# Nanobody mutations against carbonic anhydrase

Target, carbonic anhydrase: MAEGKFATSVTCMDGRIQLPLAKWIKENYSVDYVDAITEPGVDKKVADNSDLESIKTKVGISINAHKSELIVVSGHYDCAGNPVSDEEHKSQIKKGVEVISSWNTGAKVIGVWVDDTWNVNVL

Starting nanobody binder, numbered sequentially along the chain: EVQLVESGGGLVQPGGSLTLSCAASGFTFSDYLMAWYRQAPGKKRELVAYINSKGNSLYMKSVKGRFTISRDNAKNSVYLQMNSLRAEDTAVYYCAAEDPNTNTEYWGQGTLVTVSS

All structures and outcomes here are computed predictions, and none has been checked by experiment.

## Asn52 to Leu

What happens when leucine replaces the binder's Asn52 in CDR2?

Result: The variant scores below the starting design, which remains the reference. Asn52 hydrogen bonds to the backbone of target Gly106. A leucine side chain cannot, which may explain why the variant has no reliable placement on the target.

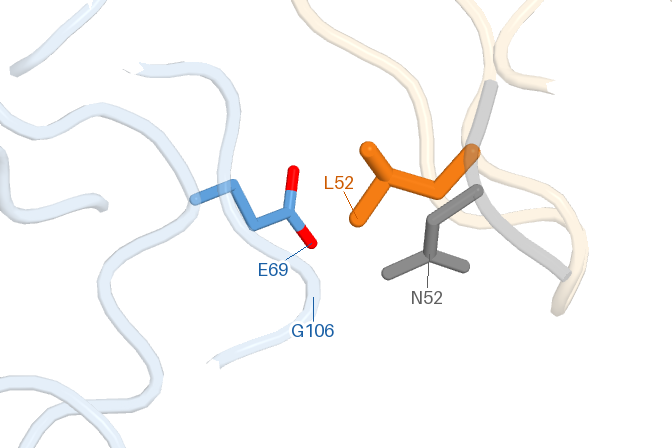
Asn52 to Leu near target Glu69 and Gly106, with the old side chain gray, the new one orange and target residues blue. Each close-up shows one of several predicted models, with close polar atoms joined by dashes; the description keeps to bonds found in a majority of the models.

## Tyr50 to Gly, Asn56 to Arg

How does CDR2 fare with one ring removed and a positive charge added?

Result: This variant ranks better and becomes the reference. Gly50 gives up the tyrosine's contacts with target Glu69 and Lys108, while Arg56 forms a salt bridge to Glu69, which asparagine only grazes. Binder Leu33, Tyr37 and Met60 also gain packing. The salt bridge plausibly contributes, but neither mutation is tested alone.

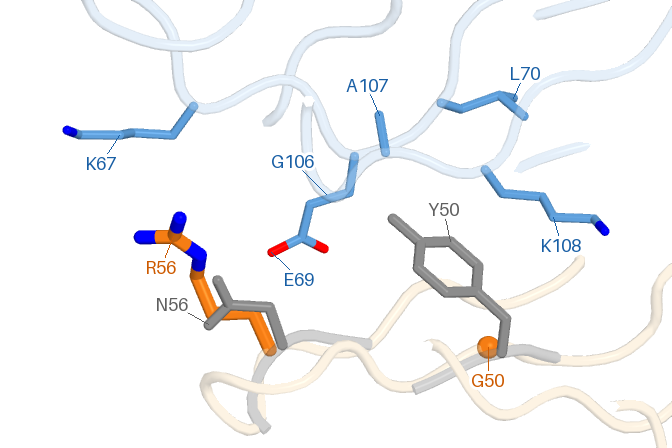
Tyr50 to Gly and Asn56 to Arg near target Glu69 and Lys108.

## Leu58 to Phe, Asp99 to Asn

What follows from a ring in CDR2 and one less charge in CDR3?

Result: The pair is expected to hurt greatly. Binder Leu58 rests against target Tyr29 and Leu70, whereas Asp99 has no lasting contact. Disturbed packing at 58 is a reasonable suspect, though the new complex is too uncertain to confirm it.

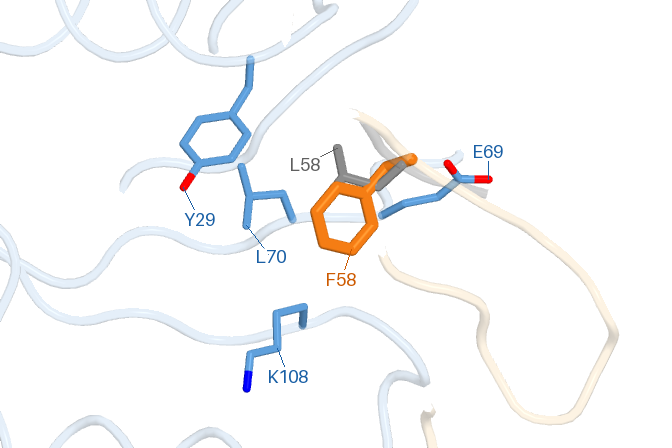
Leu58 to Phe beside target Tyr29 and Leu70.

## Leu58 to Trp, Tyr59 to Phe, Pro100 to Leu

How do these hydrophobic replacements in CDR2 and CDR3 rank?

Result: They rank far worse, with no dependable binding geometry. Tryptophan may crowd the leucine's site at target Tyr29 and Leu70. Binder Tyr59 bonds to target Ser30 backbone to backbone, as phenylalanine also could, and Pro100 only brushes target Asn104.

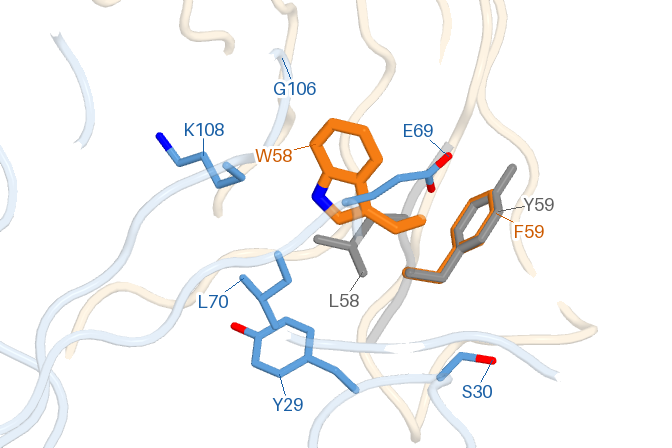
Leu58 to Trp and Tyr59 to Phe, overlaid on the reference pose, near target Tyr29, Ser30 and Leu70.

## Arg56 to Asn, Pro100 to Lys, Asn103 to Arg

What if CDR2 loses a positive charge and CDR3 gains two?

Result: The variant is a much poorer predicted binder, and its placement is unresolved. It removes the arginine that pairs with target Glu69 and the asparagine that bonds to the backbone of target Glu98 and Ser102. Either loss could matter, as could the new lysine.

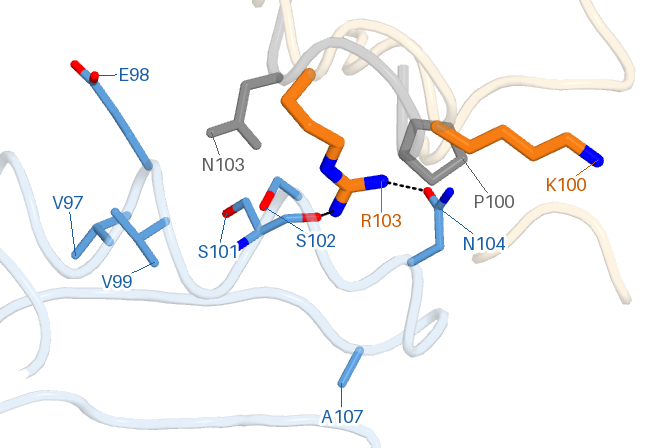
Asn103 to Arg and Pro100 to Lys near target Glu98, Ser102 and Asn104.

## Tyr59 to Arg, Glu98 to Tyr, Pro100 to Thr

Does arginine in CDR2, with tyrosine and threonine in CDR3, help or hurt?

Result: The combination is predicted to destabilize the complex strongly. Binder Glu98 forms a salt bridge with target Lys108 that tyrosine cannot reproduce. That is one likely cost, although the new contacts cannot be established.

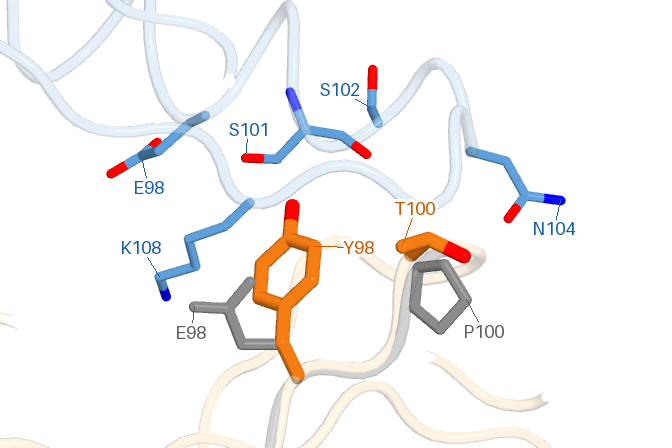
Glu98 to Tyr and Pro100 to Thr, overlaid on the reference pose, near target Asn104 and Lys108.

## Asn103 to Thr

What does exchanging one polar CDR3 residue for another do?

Result: The variant ranks worse. Binder Asn103 bonds to the backbone of target Glu98 and Ser102, while threonine merely skims target Glu98 and Ser101, probably for lack of reach. Binder Leu33 also loses its contact with target Ala107, and binder Lys44 its bond to target Val122.

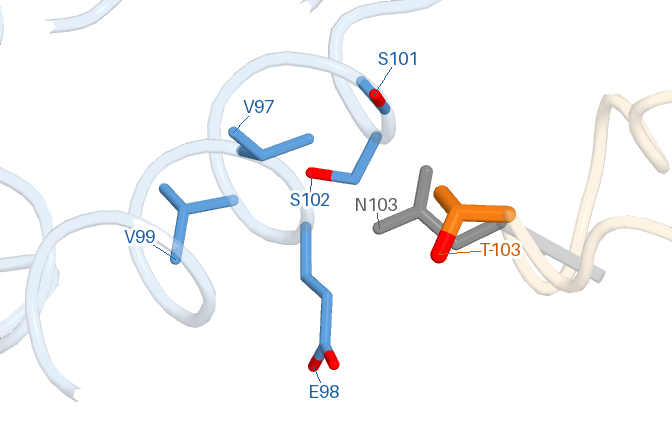
Asn103 to Thr beside target Glu98, Ser101 and Ser102.

## Leu33 to Ile, Pro100 to Asp, Asn101 to Ser

How does isoleucine in CDR1 fare alongside two small polar residues in CDR3?

Result: The variant scores below the reference. Binder Ile33 keeps target Lys108 but trades Ala107 for Gly106. Binder Asp100 meets target Asn104 and bonds to the Gly106 backbone, position 101 stays marginal, and Lys44 loses its bond to target Val122. These mixed changes do not clearly explain the decline.

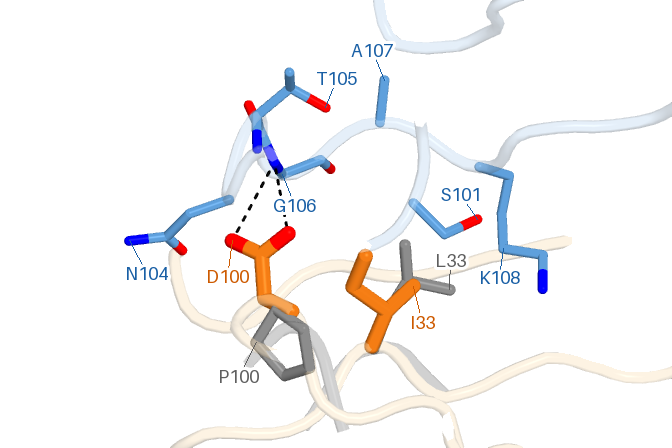
Leu33 to Ile and Pro100 to Asp near target Asn104, Gly106 and Lys108.

## Leu33 to Gln, Arg56 to Lys

What comes of an amide in CDR1 and a different basic residue in CDR2?

Result: The variant ranks far worse and finds no clear position on the target. Polar glutamine may suit Leu33's site against target Ala107 and Lys108 poorly, and lysine may engage target Glu69 differently from arginine. Their effects cannot be separated.

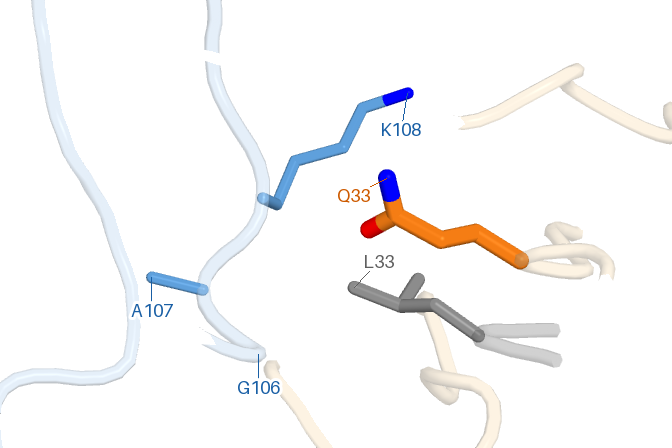
Leu33 to Gln beside target Gly106, Ala107 and Lys108.

## Asn52 to His, Leu58 to Asp, Pro100 to Ile

How do histidine and aspartate in CDR2 combine with isoleucine in CDR3?

Result: They are expected to hurt substantially. No trustworthy arrangement emerges, but aspartate would bring charge against hydrophobic target Tyr29 and Leu70, and histidine might disrupt the bond to target Gly106.

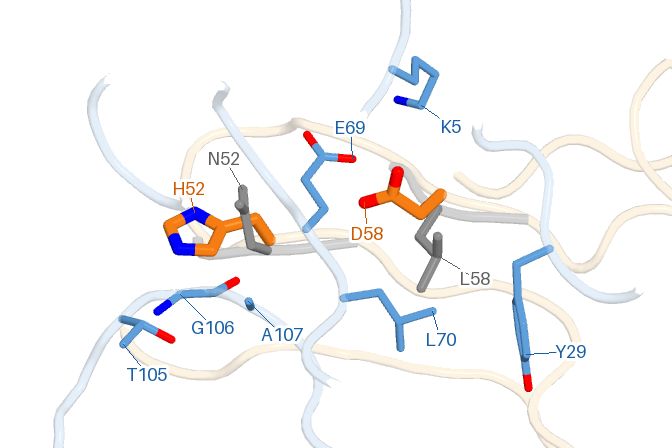
Leu58 to Asp and Asn52 to His, overlaid on the reference pose, near target Tyr29, Leu70 and Gly106.

## Asn52 to Thr, Asn103 to Lys

What happens when CDR2 and CDR3 each exchange an asparagine?

Result: The variant scores far below the reference, and its docking is uncertain. Both asparagines hydrogen bond to target backbone, and the shorter threonine and longer lysine may miss the required spacing.

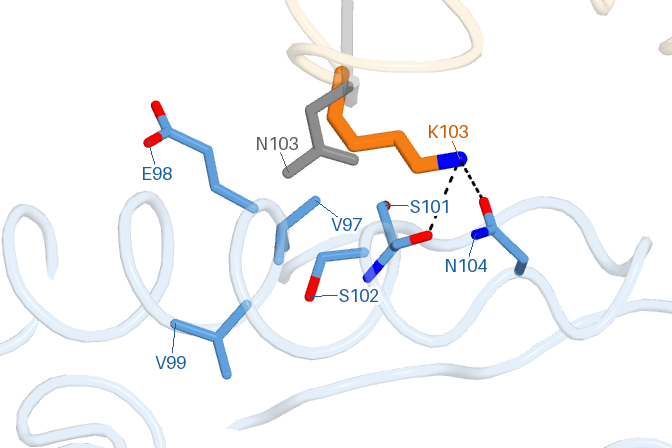
Asn103 to Lys near target Glu98, Ser101 and Ser102.

## Gly50 to Phe, Pro100 to Gln, Asn101 to Pro

What if CDR2 gains a ring while CDR3 takes a glutamine and shifts its proline?

Result: This is a much better predicted binder and becomes the reference. Phe50 lies against target Glu69 and Lys108, where glycine offers no side chain. Gln100 contacts target Ser101 and bonds to the Ala107 backbone, and binder Pro101 settles against target Asn104. Some contacts elsewhere are lost, but three nearly idle positions now engage, and any of them could contribute.

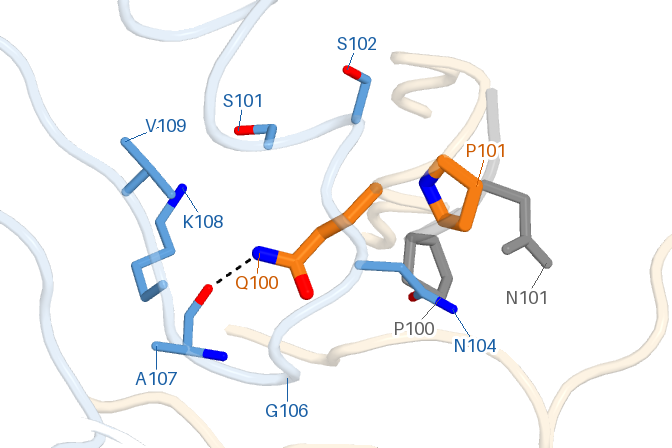
Pro100 to Gln and Asn101 to Pro near target Ser101, Asn104 and Ala107.

## Leu33 to Phe

How does an aromatic side chain fare at this CDR1 position?

Result: It ranks worse. Binder residue 33 shifts from target Lys108 to Gly106. Despite gains in CDR3, binder Phe50, Ser57 and Leu58 lose contacts with target Glu69, Lys5 and Val31 respectively, suggesting that the ring unsettles CDR2.

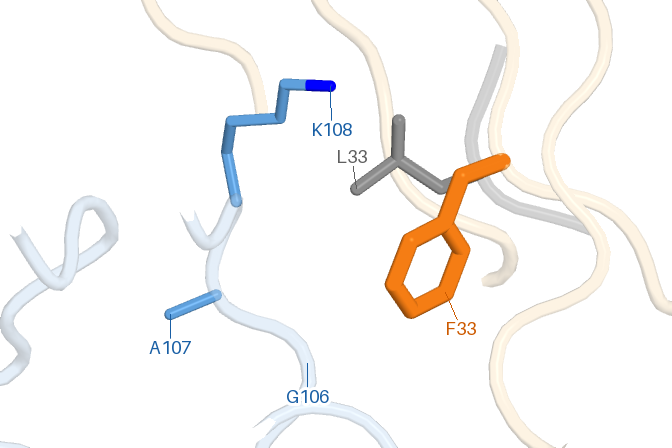
Leu33 to Phe beside target Gly106 and Lys108.

## Ser57 to Asn, Glu98 to Met

What follows from an amide in CDR2 and methionine in CDR3?

Result: The pair is predicted to destabilize the complex greatly. Asn57 keeps a backbone bond to target Lys5 and adds one to Glu69. Binder Met98 touches target Lys108 but cannot form the salt bridge, and Gln100 and Asn103 lose contacts too. The missing charge is the likelier cause, though it is not isolated.

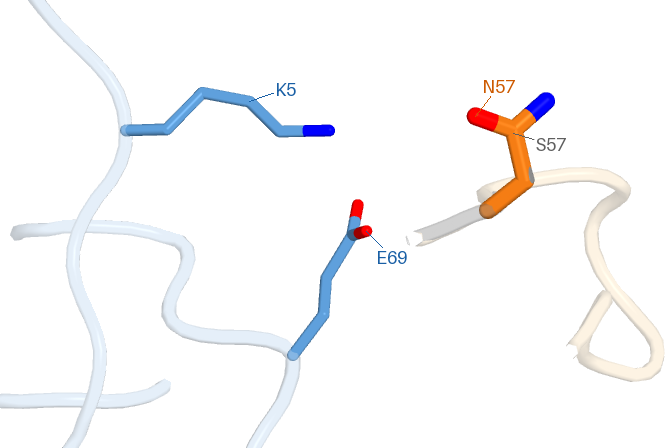
Ser57 to Asn near target Lys5 and Glu69.

## Ser57 to Thr

What does one extra methyl group in CDR2 do?

Result: The variant scores above the reference and replaces it. Thr57 loses the backbone bond to target Lys5 and hardly meets the target. Elsewhere, binder Leu33 moves from target Lys108 to Gly106, Phe50 gains target Ala107 and Gln100 gains target Asn104, while Leu58 and Tyr59 shed contacts. Any benefit seems indirect, as threonine's own contacts do not explain it.

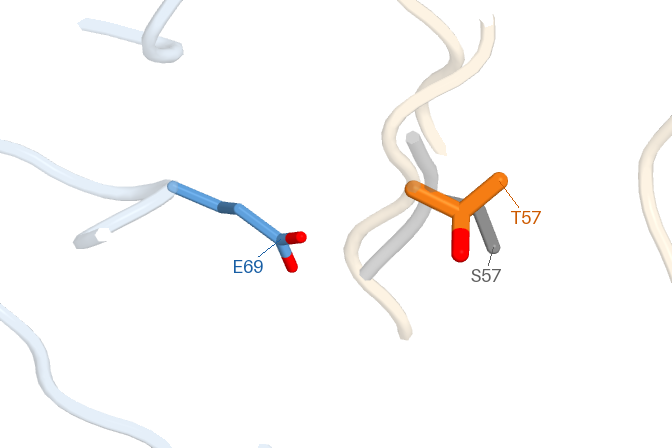
Ser57 to Thr near target Glu69.

## Pro101 to Lys

Does a flexible, charged residue at this CDR3 position help or hurt?

Result: It is expected to hurt. Both residues rest against target Asn104, so the contacts offer no explanation. Proline's rigidity may help hold the loop in shape.

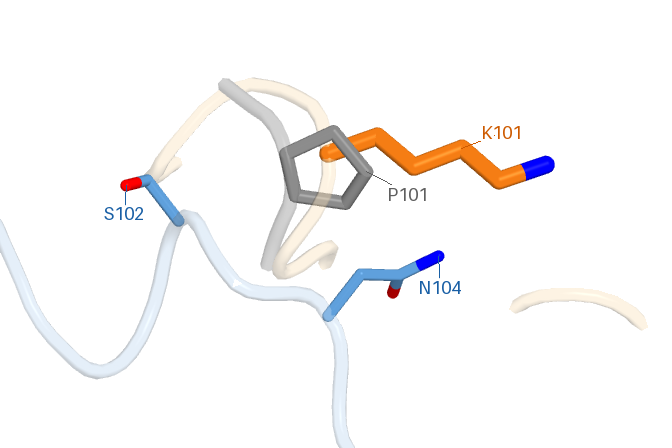
Pro101 to Lys beside target Ser102 and Asn104.

## Phe50 to Tyr, Gln100 to Arg

How do a hydroxyl in CDR2 and a positive charge in CDR3 rank?

Result: Together they rank far worse. Tyr50 adds bonds to the backbone of target Glu69 and Lys108. Arg100 bonds to target Ser101, but gives up glutamine's bonds to the backbone of target Thr105, Gly106 and Ala107 and sits near the like-charged Lys108. Those costs may outweigh the new bonds.

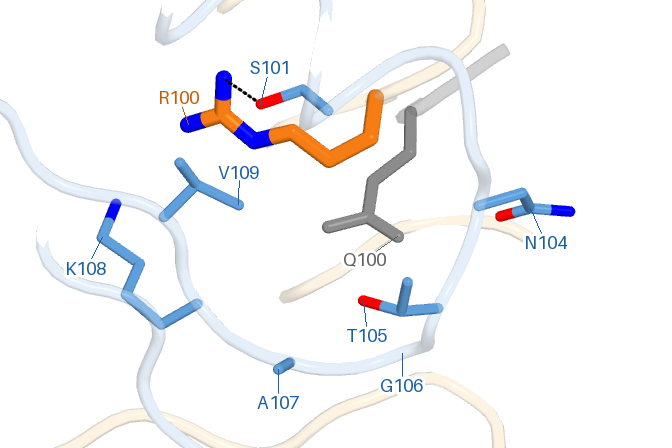
Gln100 to Arg near target Ser101, Gly106 and Lys108.

## Leu33 to Phe, Leu58 to Phe, Tyr59 to Phe

What do three phenylalanines across CDR1 and CDR2 do?

Result: They make a much poorer predicted binder. All three positions keep their contacts, and Phe58 adds target Glu69. However, binder Phe50 loses target Ala107, and Gln100 loses its bonds to target Thr105 and Gly106. The added bulk may shift the binder away from this loop.

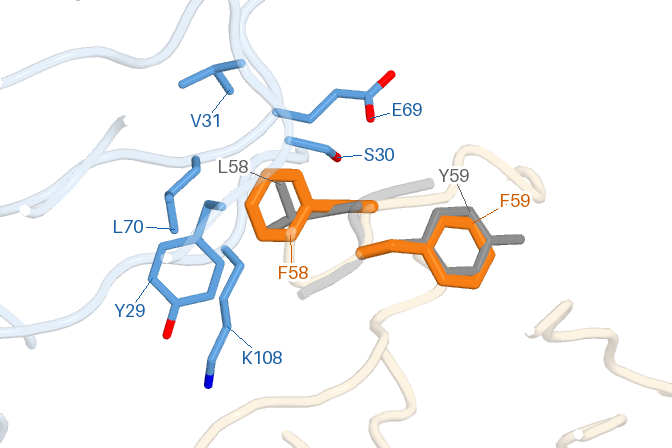
Leu58 to Phe and Tyr59 to Phe near target Tyr29, Ser30 and Leu70.

## Asn52 to His, Glu98 to Tyr, Gln100 to His

What happens with polar rings at these CDR2 and CDR3 positions?

Result: The variant scores far below the reference, with no settled binding mode. It replaces the acid paired with target Lys108 and the amides bonded to the target backbone from Thr105 to Ala107, so several losses probably add up.

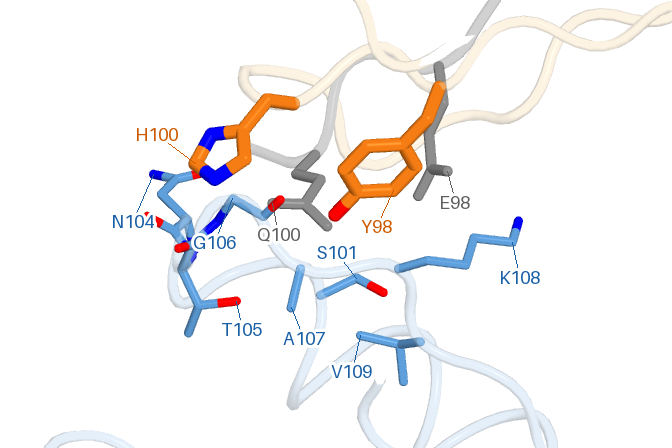
Gln100 to His and Glu98 to Tyr near target Thr105, Gly106, Ala107 and Lys108.

## What the target wants from a binder

The best design is the Ser57 to Thr variant, which also carries Tyr50 to Phe, Asn56 to Arg, Pro100 to Gln and Asn101 to Pro. It ranks far better than the start, and its interface is predicted with confidence.

Final binder: EVQLVESGGGLVQPGGSLTLSCAASGFTFSDYLMAWYRQAPGKKRELVAFINSKGRTLYMKSVKGRFTISRDNAKNSVYLQMNSLRAEDTAVYYCAAEDQPTNTEYWGQGTLVTVSS

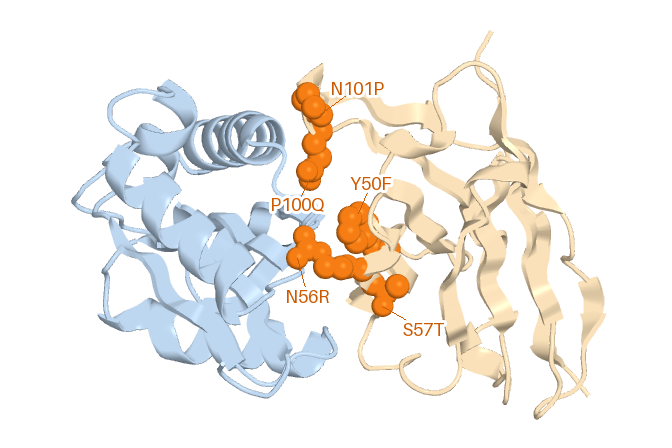
The final complex, with the target pale blue, the binder pale orange and the side chains that differ from the start as orange spheres.

The predictions favor a binder that surrounds target Lys108, with an acid at binder position 98, phenylalanine at 50, and framework Tyr37 and Leu47 alongside. They also favor amides that reach exposed target backbone: Asn52 and Gln100 for the loop from Thr105 to Ala107, and Asn103 for target Glu98. Proline at binder position 101 suits target Asn104, arginine at 56 lies against target Glu69, and threonine is preferred to serine at 57. Binder Leu58 covers target Tyr29 and Leu70, while binder Tyr59 and Lys61 pair their backbones with target Ser30 and Asn28.

The predictions disfavor replacing the binder's Asn52, Asn103 or Pro101 with the residues tried, or enlarging Leu33 to phenylalanine. On the less direct evidence of combined mutations, they also disfavor removing the acid at 98, placing a ring or an acid at 58, and bringing positive charge to position 100, close to target Lys108.